Substitutions in a nanobody directed at an Acinetobacter tetratricopeptide repeat protein

Target, a tetratricopeptide repeat protein from Acinetobacter (possibly a single domain): MFKIHNLFDKFHLLVSDDQLPIQSTEAMDEFLEAQHYQDLLQQHPEQTLEYNYQRNALWNYLSAASRGYPEAQYQLALCYLHGQLGLKQDITQAKKWLELAASHGHLSAQQVLDHQFQQSYFS

Starting nanobody, numbered sequentially like the target: QVQLQESGGGLVQPGGSLRLSCAASGSISSINAMGWYRQAPGKQRELVAAIYNDGDTNYADSVKGRFTISRDNAKNTVYLQMNSLKPEDTAVYYCTALDLSRSRLYWGQGTQVTVSS

Modelled complex:
Amino acid sequence: MFKIHNLFDKFHLLVSDDQLPIQSTEAMDEFLEAQHYQDLLQQHPEQTLEYNYQRNALWNYLSAASRGYPEAQYQLALCYLHGQLGLKQDITQAKKWLELAASHGHLSAQQVLDHQFQQSYFS
Amino acid sequence: QVQLQESGGGLVQPGGSLRLSCAASGSISSINAMGWYRQAPGKQRELVAAIYNDGDTNYADSVKGRFTISRDNAKNTVYLQMNSLKPEDTAVYYCTALDLSRSRLYWGQGTQVTVSS
Repeated sequence: MFKIHNLFDKFHLLVSDDQLPIQSTEAMDEFLEAQHYQDLLQQHPEQTLEYNYQRNALWNYLSAASRGYPEAQYQLALCYLHGQLGLKQDITQAKKWLELAASHGHLSAQQVLDHQFQQSYFS
Repeated sequence: QVQLQESGGGLVQPGGSLRLSCAASGSISSINAMGWYRQAPGKQRELVAAIYNDGDTNYADSVKGRFTISRDNAKNTVYLQMNSLKPEDTAVYYCTALDLSRSRLYWGQGTQVTVSS
């Protein structure tokens, strides 16, 4: 699958952001790859391609989330929370990924924790 | 704990072939898939091939038609047959295992593949 964010690869080298290491740049590419497979699910709802796209999306989300990319952590958490992309619902895994995303400043992840889990993020 | 043991790397001439092996051991009952990543010096690590428990496979475009992933379920071992090797295939190849129930990717130590005249 092709990579579509060459400009962002160059951006991280120029900005020297302590929140975006080299592994985060790889994580951004993997996140976008996962999004691409989700887009393919919408374009090609055929059952034989659906299973392949779901699993490839999940692999890329998990790899990006494991590298610390907060948007991937959030999306992976939603997949576990709602049983998306063929996952079995798993509230424990969803909460763990939401907490990681929120710890990196992800606002939507914090909102889900506050509403779904009644979590005091600062306690 | 999941342990992944790679073997089969080495030096090969362009156009040649290599076969990589990766044996999985430990708490492997929840592994959903195994596969291979590679990383060349100064480049990003990329997924090369994956095989799921049901035998379905996925390949990077750069290796389609040249590489074949397969699995021996009895041995919990995956293989990567690499044919028609090119200098751009030179990289450290890492075995990986996907565990969705633990939300983890497990990694081997890597094996060097060098394609050079």

All structures and effects described here are computed predictions, with no binding measurements behind them.

The first variant is p.Leu98Asn, in CDR3 of the starting baseline, where the leucine rests against target Trp59 and Leu62. It is predicted to destabilize the complex greatly. No reliable binding arrangement emerges, probably because a small polar amide is a poor cover for these greasy side chains.

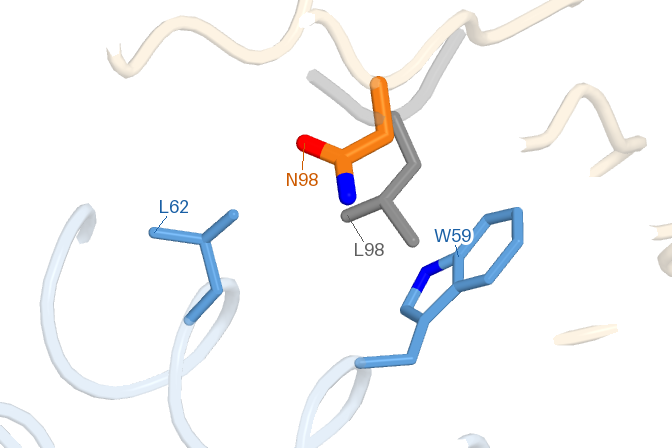
Close-up of p.Leu98Asn on the earlier design's pose, with the old side chain gray, the new one orange, and target Trp59 and Leu62 blue. Each close-up shows one of several predicted models, with close polar atoms joined by dashes; only those that persist from model to model count as bonds in the text.

Next comes p.Ala50Leu + p.Thr96Met + p.Ser101His. Ala50 in CDR2 lies against target Trp59, Thr96 in CDR3 grazes it, and the Ser101 backbone hydrogen-bonds to target Gln93. The variant ranks far lower, with its placement uncertain. Larger side chains may crowd the tryptophan, but the three effects cannot be separated.

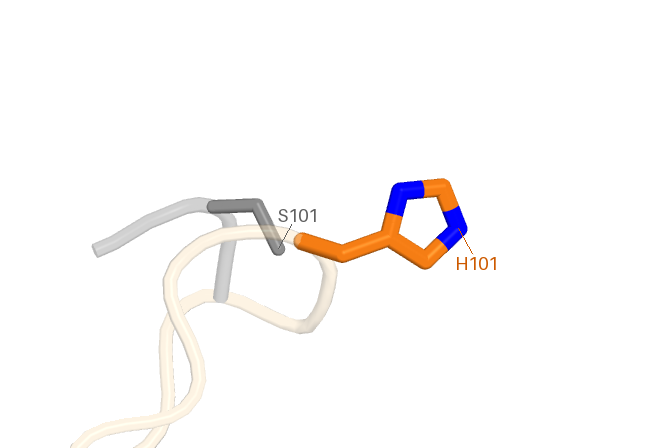
The p.Ser101His substitution on the earlier pose, with no target residue near enough to draw.

The substitution p.Ser103Pro replaces a CDR3 serine that both touches and hydrogen-bonds to target Tyr80 and Trp97. The result is a large predicted loss, with no dependable pose. Proline lacks a hydroxyl and restricts the backbone, and either could upset the fit.

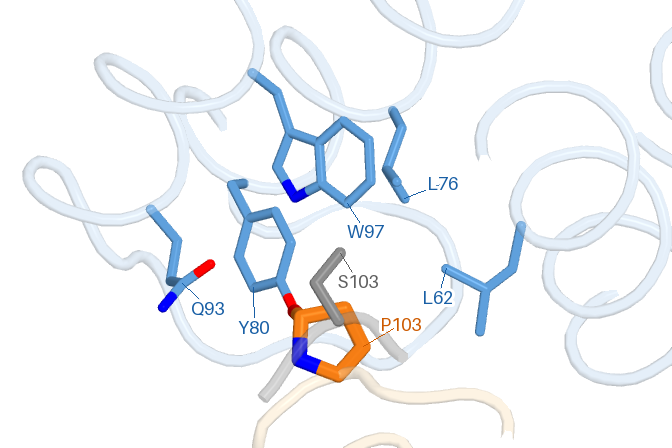
Close-up of p.Ser103Pro with target Leu62, Leu76, Tyr80, Gln93 and Trp97.

With p.Leu98Arg, the leucine against target Trp59 and Leu62 becomes long and charged. Affinity is expected to fall sharply, and the model cannot settle on a complex. Burying a charge in this nonpolar patch, near target Arg55, is probably costly.

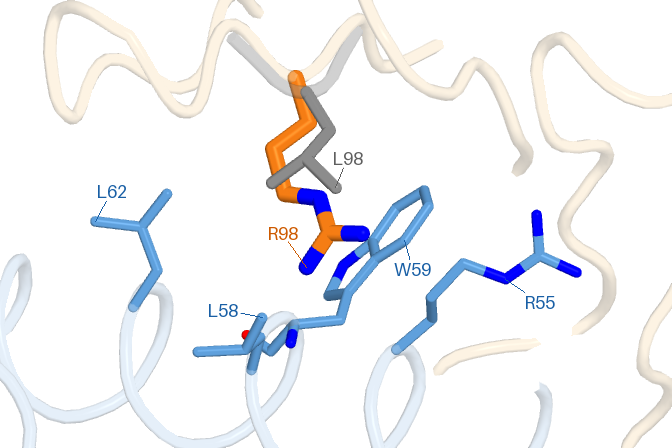
The p.Leu98Arg substitution on the earlier pose, beside target Arg55, Leu58, Trp59 and Leu62.

In p.Tyr52Asn + p.Ser103Gly + p.Leu105Trp, CDR2 and CDR3 change together. Tyr52 lies against target Arg55 and Trp59 and hydrogen-bonds to Asn56; Ser103 bonds to target Tyr80 and Trp97; Leu105 contacts target Trp59, Leu62 and Ser63. This variant ranks much lower and has no trustworthy pose. The missing ring, the missing hydroxyl and the added bulk could each contribute.

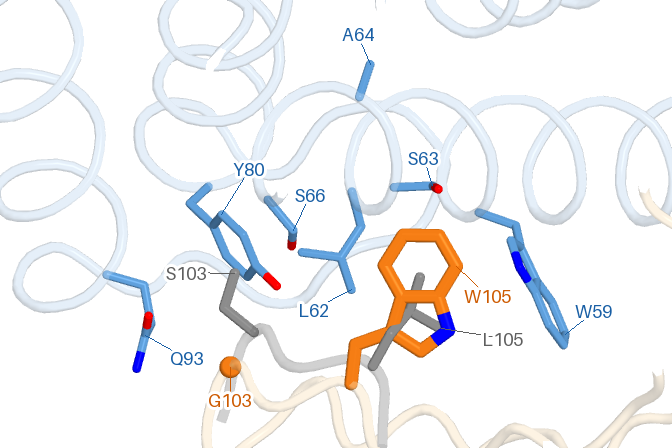
Close-up of p.Ser103Gly + p.Leu105Trp on the earlier pose, with target Trp59, Leu62, Ser63, Tyr80 and Gln93 among the residues drawn.

The combination p.Gly35His + p.Ser103Tyr + p.Leu105Lys alters a CDR1 glycine that brushes target Trp59, the serine bonded to target Tyr80 and Trp97, and the leucine over target Trp59, Leu62 and Ser63. It is predicted to destabilize the complex severely, leaving the binding mode unresolved. Rings in small spaces and a charge on a nonpolar surface are all plausible causes.

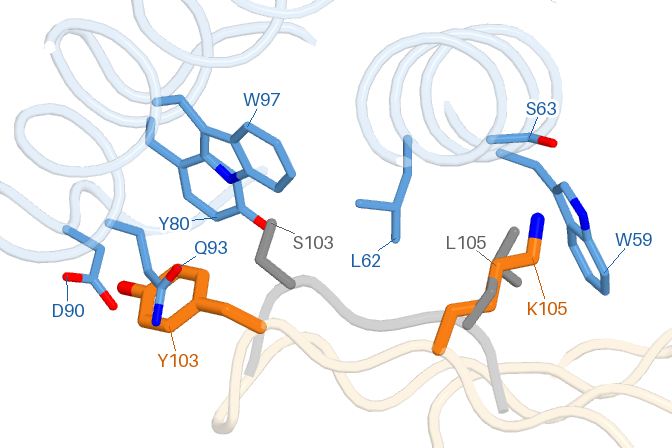
Close-up of p.Ser103Tyr + p.Leu105Lys on the earlier pose, with target Trp59, Leu62, Ser63, Tyr80, Asp90, Gln93 and Trp97.

Another variant is p.Tyr52Gln + p.Leu98Asp + p.Leu100Thr. Tyr52 and Leu98 both contact target Trp59, while Leu100 in CDR3 nestles against target Leu58 and Leu87 and bonds to Tyr80 through its backbone. A large predicted loss follows, without a credible pose. All three give up hydrophobic surface, which may be the shared problem.

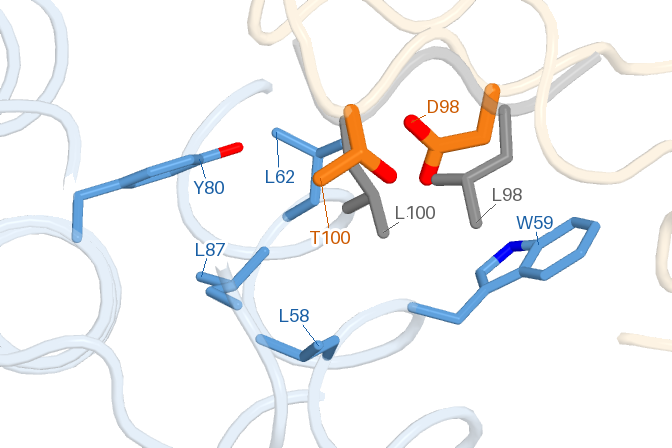
Close-up of p.Leu98Asp + p.Leu100Thr on the earlier pose, with target Leu58, Trp59, Leu62, Tyr80 and Leu87.

The substitution p.Arg104Val changes a CDR3 residue that only skims target Leu62. It is expected to enhance affinity and becomes the baseline. Valine makes the same marginal contact, so the contacts do not explain the gain; an effect on loop shape or charge is possible.

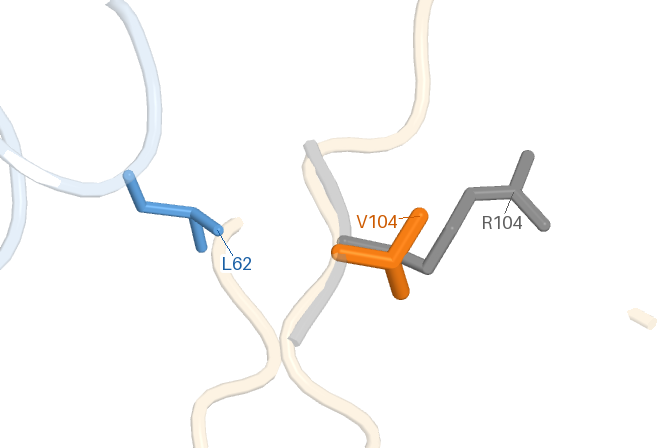
Close-up of p.Arg104Val beside target Leu62.

On this baseline comes p.Ala33Ser + p.Asp54Glu + p.Asn58Thr. Ala33 in CDR1 sits against target Trp59, while in CDR2 Asp54 forms a salt bridge with target Arg55 and Asn58 hydrogen-bonds to target Asn56. The variant ranks far lower. Ser33 now hardly reaches Trp59, Glu54 bonds to target Tyr51 instead, and Thr58 merely brushes target Asn52. Binder Arg45 gains a salt bridge to target Glu26, but binder Tyr37 loses its bond to target Ser63. Loosening around the tryptophan may matter, though no single substitution can be blamed.

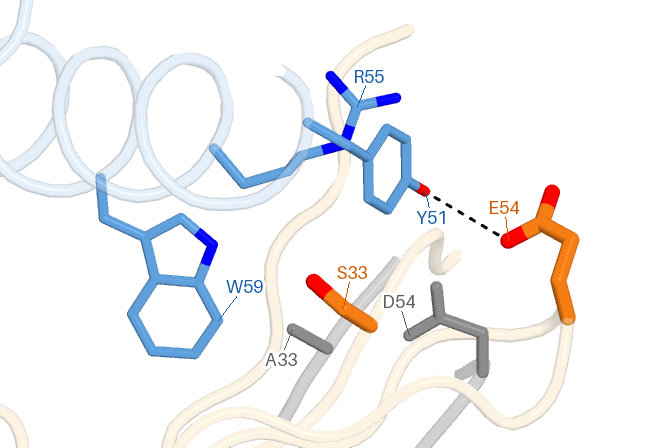
Close-up of p.Ala33Ser + p.Asp54Glu with target Tyr51, Arg55 and Trp59.

In p.Asn58Lys + p.Ser103Asn + p.Leu105Met, the old residues meet target Asn56, the Tyr80, Gln93 and Trp97 cluster, and the Trp59, Leu62 and Ser63 patch, respectively. Affinity is expected to drop steeply, and no convincing complex forms in the model. Asparagine may be too large for the serine's site, although the other substitutions confound that reading.

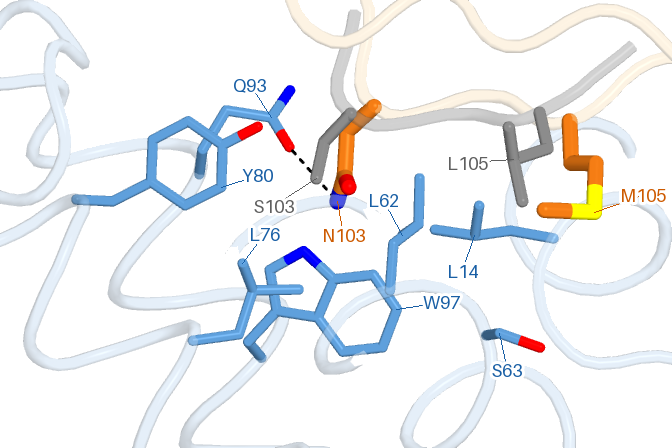
Close-up of p.Ser103Asn + p.Leu105Met with target Leu14, Leu62, Ser63, Leu76, Tyr80, Gln93 and Trp97.

The substitution p.Leu98Met replaces a leucine that, in this baseline, contacts target Trp59. It ranks lower and is not kept. Methionine reaches target Leu62 as well, but hydrogen bonds shift elsewhere: some appear, while those from binder Tyr37, Arg45 and Asp56 to target Ser63, Arg67 and Asn52 vanish. The nonpolar side chain seems locally acceptable, so the cost may lie in those shifts.

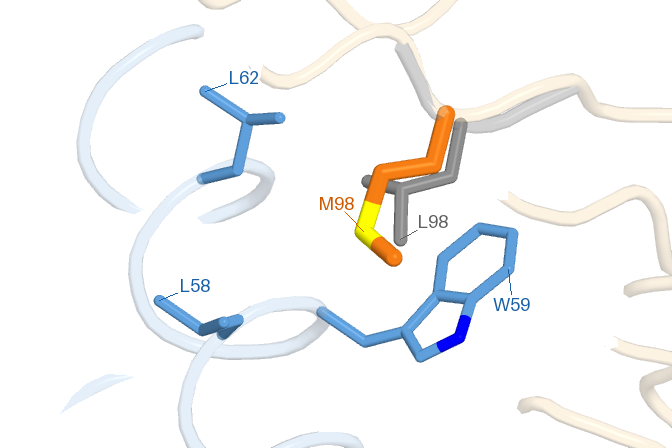
Close-up of p.Leu98Met with target Leu58, Trp59 and Leu62.

With p.Tyr52Ser, the binder swaps the ring that lies against target Arg55 and Trp59 and hydrogen-bonds to Asn56 and the Arg55 backbone. The predicted loss is large. The nanobody shifts, Ser52 contacts target Tyr51 instead, and binder Tyr37 loses its bonds to target Trp59 and Ser63. The ring likely helps position the whole binder, consistent with the earlier variants carrying asparagine or glutamine here.

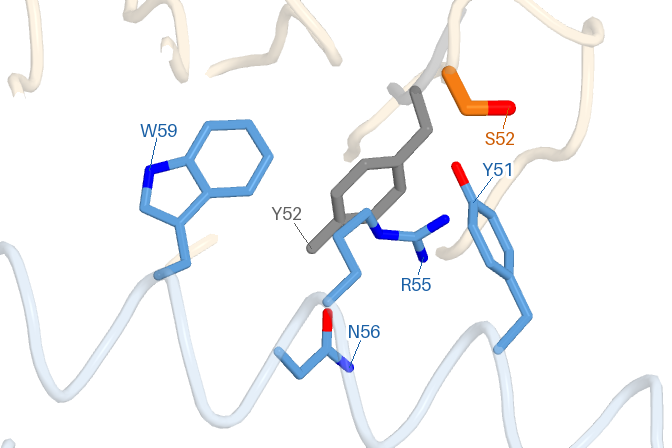
Close-up of p.Tyr52Ser with target Tyr51, Arg55, Asn56 and Trp59.

The variant p.Ser103Met puts a long nonpolar chain where serine bonds to target Tyr80 and Trp97 and touches Gln93. It is predicted to destabilize the complex strongly, and its pose is unreliable. Together with the other replacements here, this suggests that the site needs both small size and a hydroxyl.

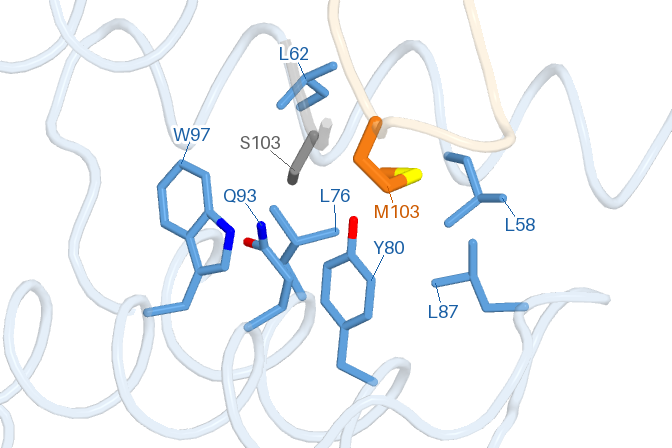
Close-up of p.Ser103Met with target Leu58, Leu62, Leu76, Tyr80, Leu87, Gln93 and Trp97.

In p.Leu100Arg, the leucine against target Leu58 and Leu87, whose backbone bonds to Tyr80, is exchanged. The variant falls far below the baseline in rank and cannot be placed with confidence. A leucine-lined surface probably offers little to compensate a buried charge.

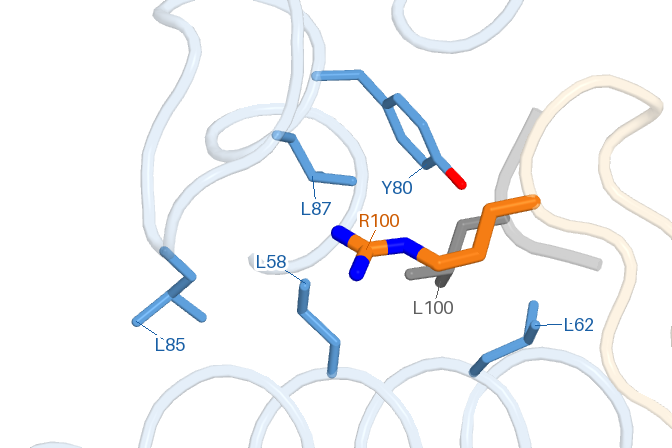
The p.Leu100Arg substitution on the earlier pose, with target Leu58, Leu62, Tyr80, Leu85 and Leu87.

Next is p.Asn32Asp + p.Asp56Ser + p.Ser101Gln. Asn32 in CDR1 has no lasting target contact, Asp56 in CDR2 bonds to target Asn52 and forms a salt bridge with Arg55, and Ser101 now only grazes target Asp90 and Gln93. This is a predicted gain, and all three enter the baseline. Asp32 still makes no steady contact, Ser56 just brushes target Asn52, and the Gln101 backbone bonds to target Gln93. Binder Asp54, Thr57 and Thr96 gain contacts with target Tyr51, Asn52 and Trp59, respectively. The salt bridges from positions 54 and 56 to target Arg55 disappear, as does binder Arg45's bond to target Arg67. A better overall seating may outweigh these losses, but no one substitution can take the credit.

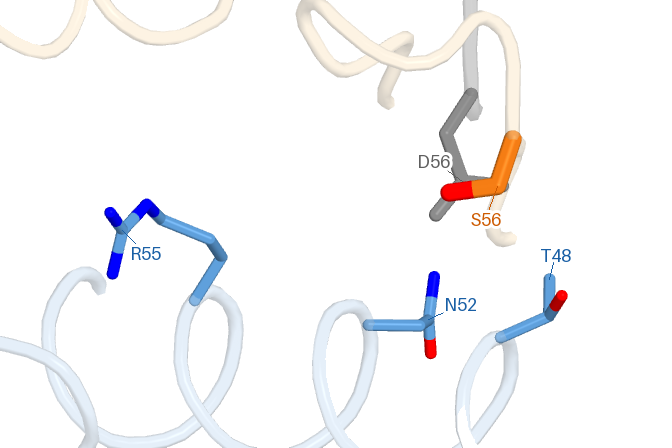
Close-up of p.Asp56Ser with target Thr48, Asn52 and Arg55.

The substitution p.Leu98Met returns on this new background, where the leucine again contacts target Trp59. This time it is predicted to stabilize the complex, and it is carried forward. Methionine again spans target Trp59 and Leu62, but now binder Ser56 gains a bond to target Asn52 and the Arg45 backbone regains target Arg67, while binder Asn58 loses its bond to target Asn56. Since the local contacts match the earlier attempt, the opposite outcome probably reflects how the surrounding interface adjusts.

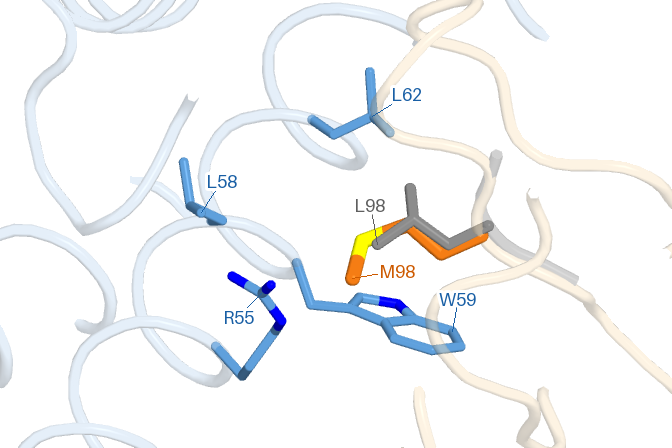
Close-up of p.Leu98Met, with the old binder laid onto the new pose, beside target Arg55, Leu58, Trp59 and Leu62.

The variant p.Leu105Arg replaces the leucine covering target Trp59, Leu62 and Ser63. It is expected to reduce affinity substantially. Arginine hydrogen-bonds to Ser63 but gives up the nonpolar contacts. Binder Gln101 moves from target Gln93 to Lys88, and binder Leu100 and Ser103 lose their packing against target Leu87 and Tyr80. The leucine apparently helps seat the whole CDR3 loop.

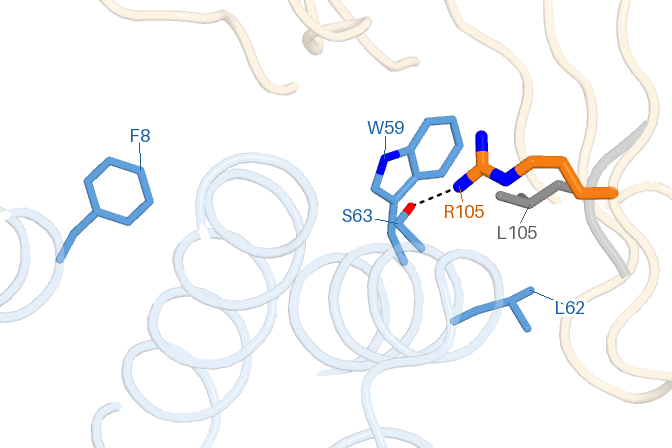
Close-up of p.Leu105Arg with target Phe8, Trp59, Leu62 and Ser63.

With p.Asp32Arg, the charge is reversed on a CDR1 residue that now lightly touches target Arg55. The variant ranks much lower, and no clear pose is found. Repulsion between the arginines is a plausible cause, despite the slight original contact.

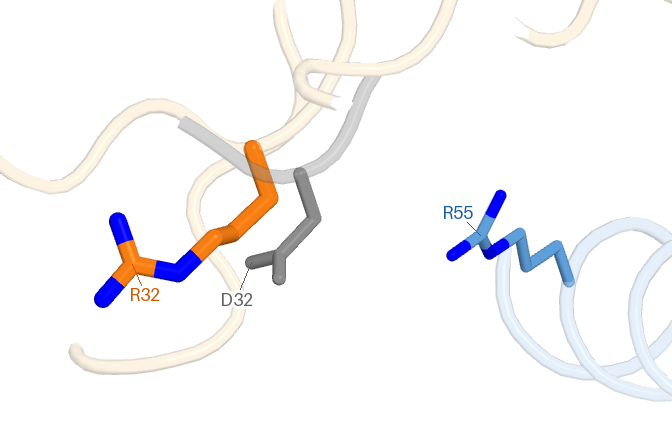
Close-up of p.Asp32Arg beside target Arg55.

The best design overall carries p.Asn32Asp + p.Asp56Ser + p.Leu98Met + p.Ser101Gln + p.Arg104Val. It ranks far higher than the start, and its interface is predicted with confidence.

Final nanobody: QVQLQESGGGLVQPGGSLRLSCAASGSISSIDAMGWYRQAPGKQRELVAAIYNDGSTNYADSVKGRFTISRDNAKNTVYLQMNSLKPEDTAVYYCTAMDLQRSVLYWGQGTQVTVSS

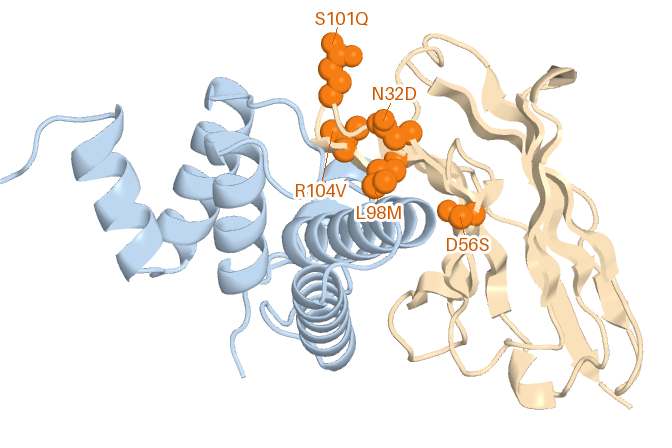
The whole final complex, with the target pale blue, the binder pale orange and the side chains that differ from the start as orange spheres.

The predictions favor a binder that encloses target Trp59, using small residues at Ala33, Ala50 and Thr96, framework Tyr37 and Leu47, and the ring of Tyr52, which also meets target Arg55 and Asn56. They favor nonpolar CDR3 side chains along the adjoining surface: leucine or methionine at 98, depending on background, and leucine at 105 against target Trp59 and Leu62, with leucine at 100 against target Leu58 and Leu87. Position 103 does best as serine, hydrogen-bonded to target Tyr80 and Trp97.

At the edges, the favored design uses binder Ser56 and the Thr57 backbone to reach target Asn52, the backbones of Gln101 and Arg102 to reach target Gln93, and valine rather than arginine at 104. Salt bridges to target Arg55 appear dispensable. The predictions argue against arginine at binder position 32, charge at 98, 100 or 105, a small polar residue at 98, removing the Tyr52 ring, and replacing Ser103.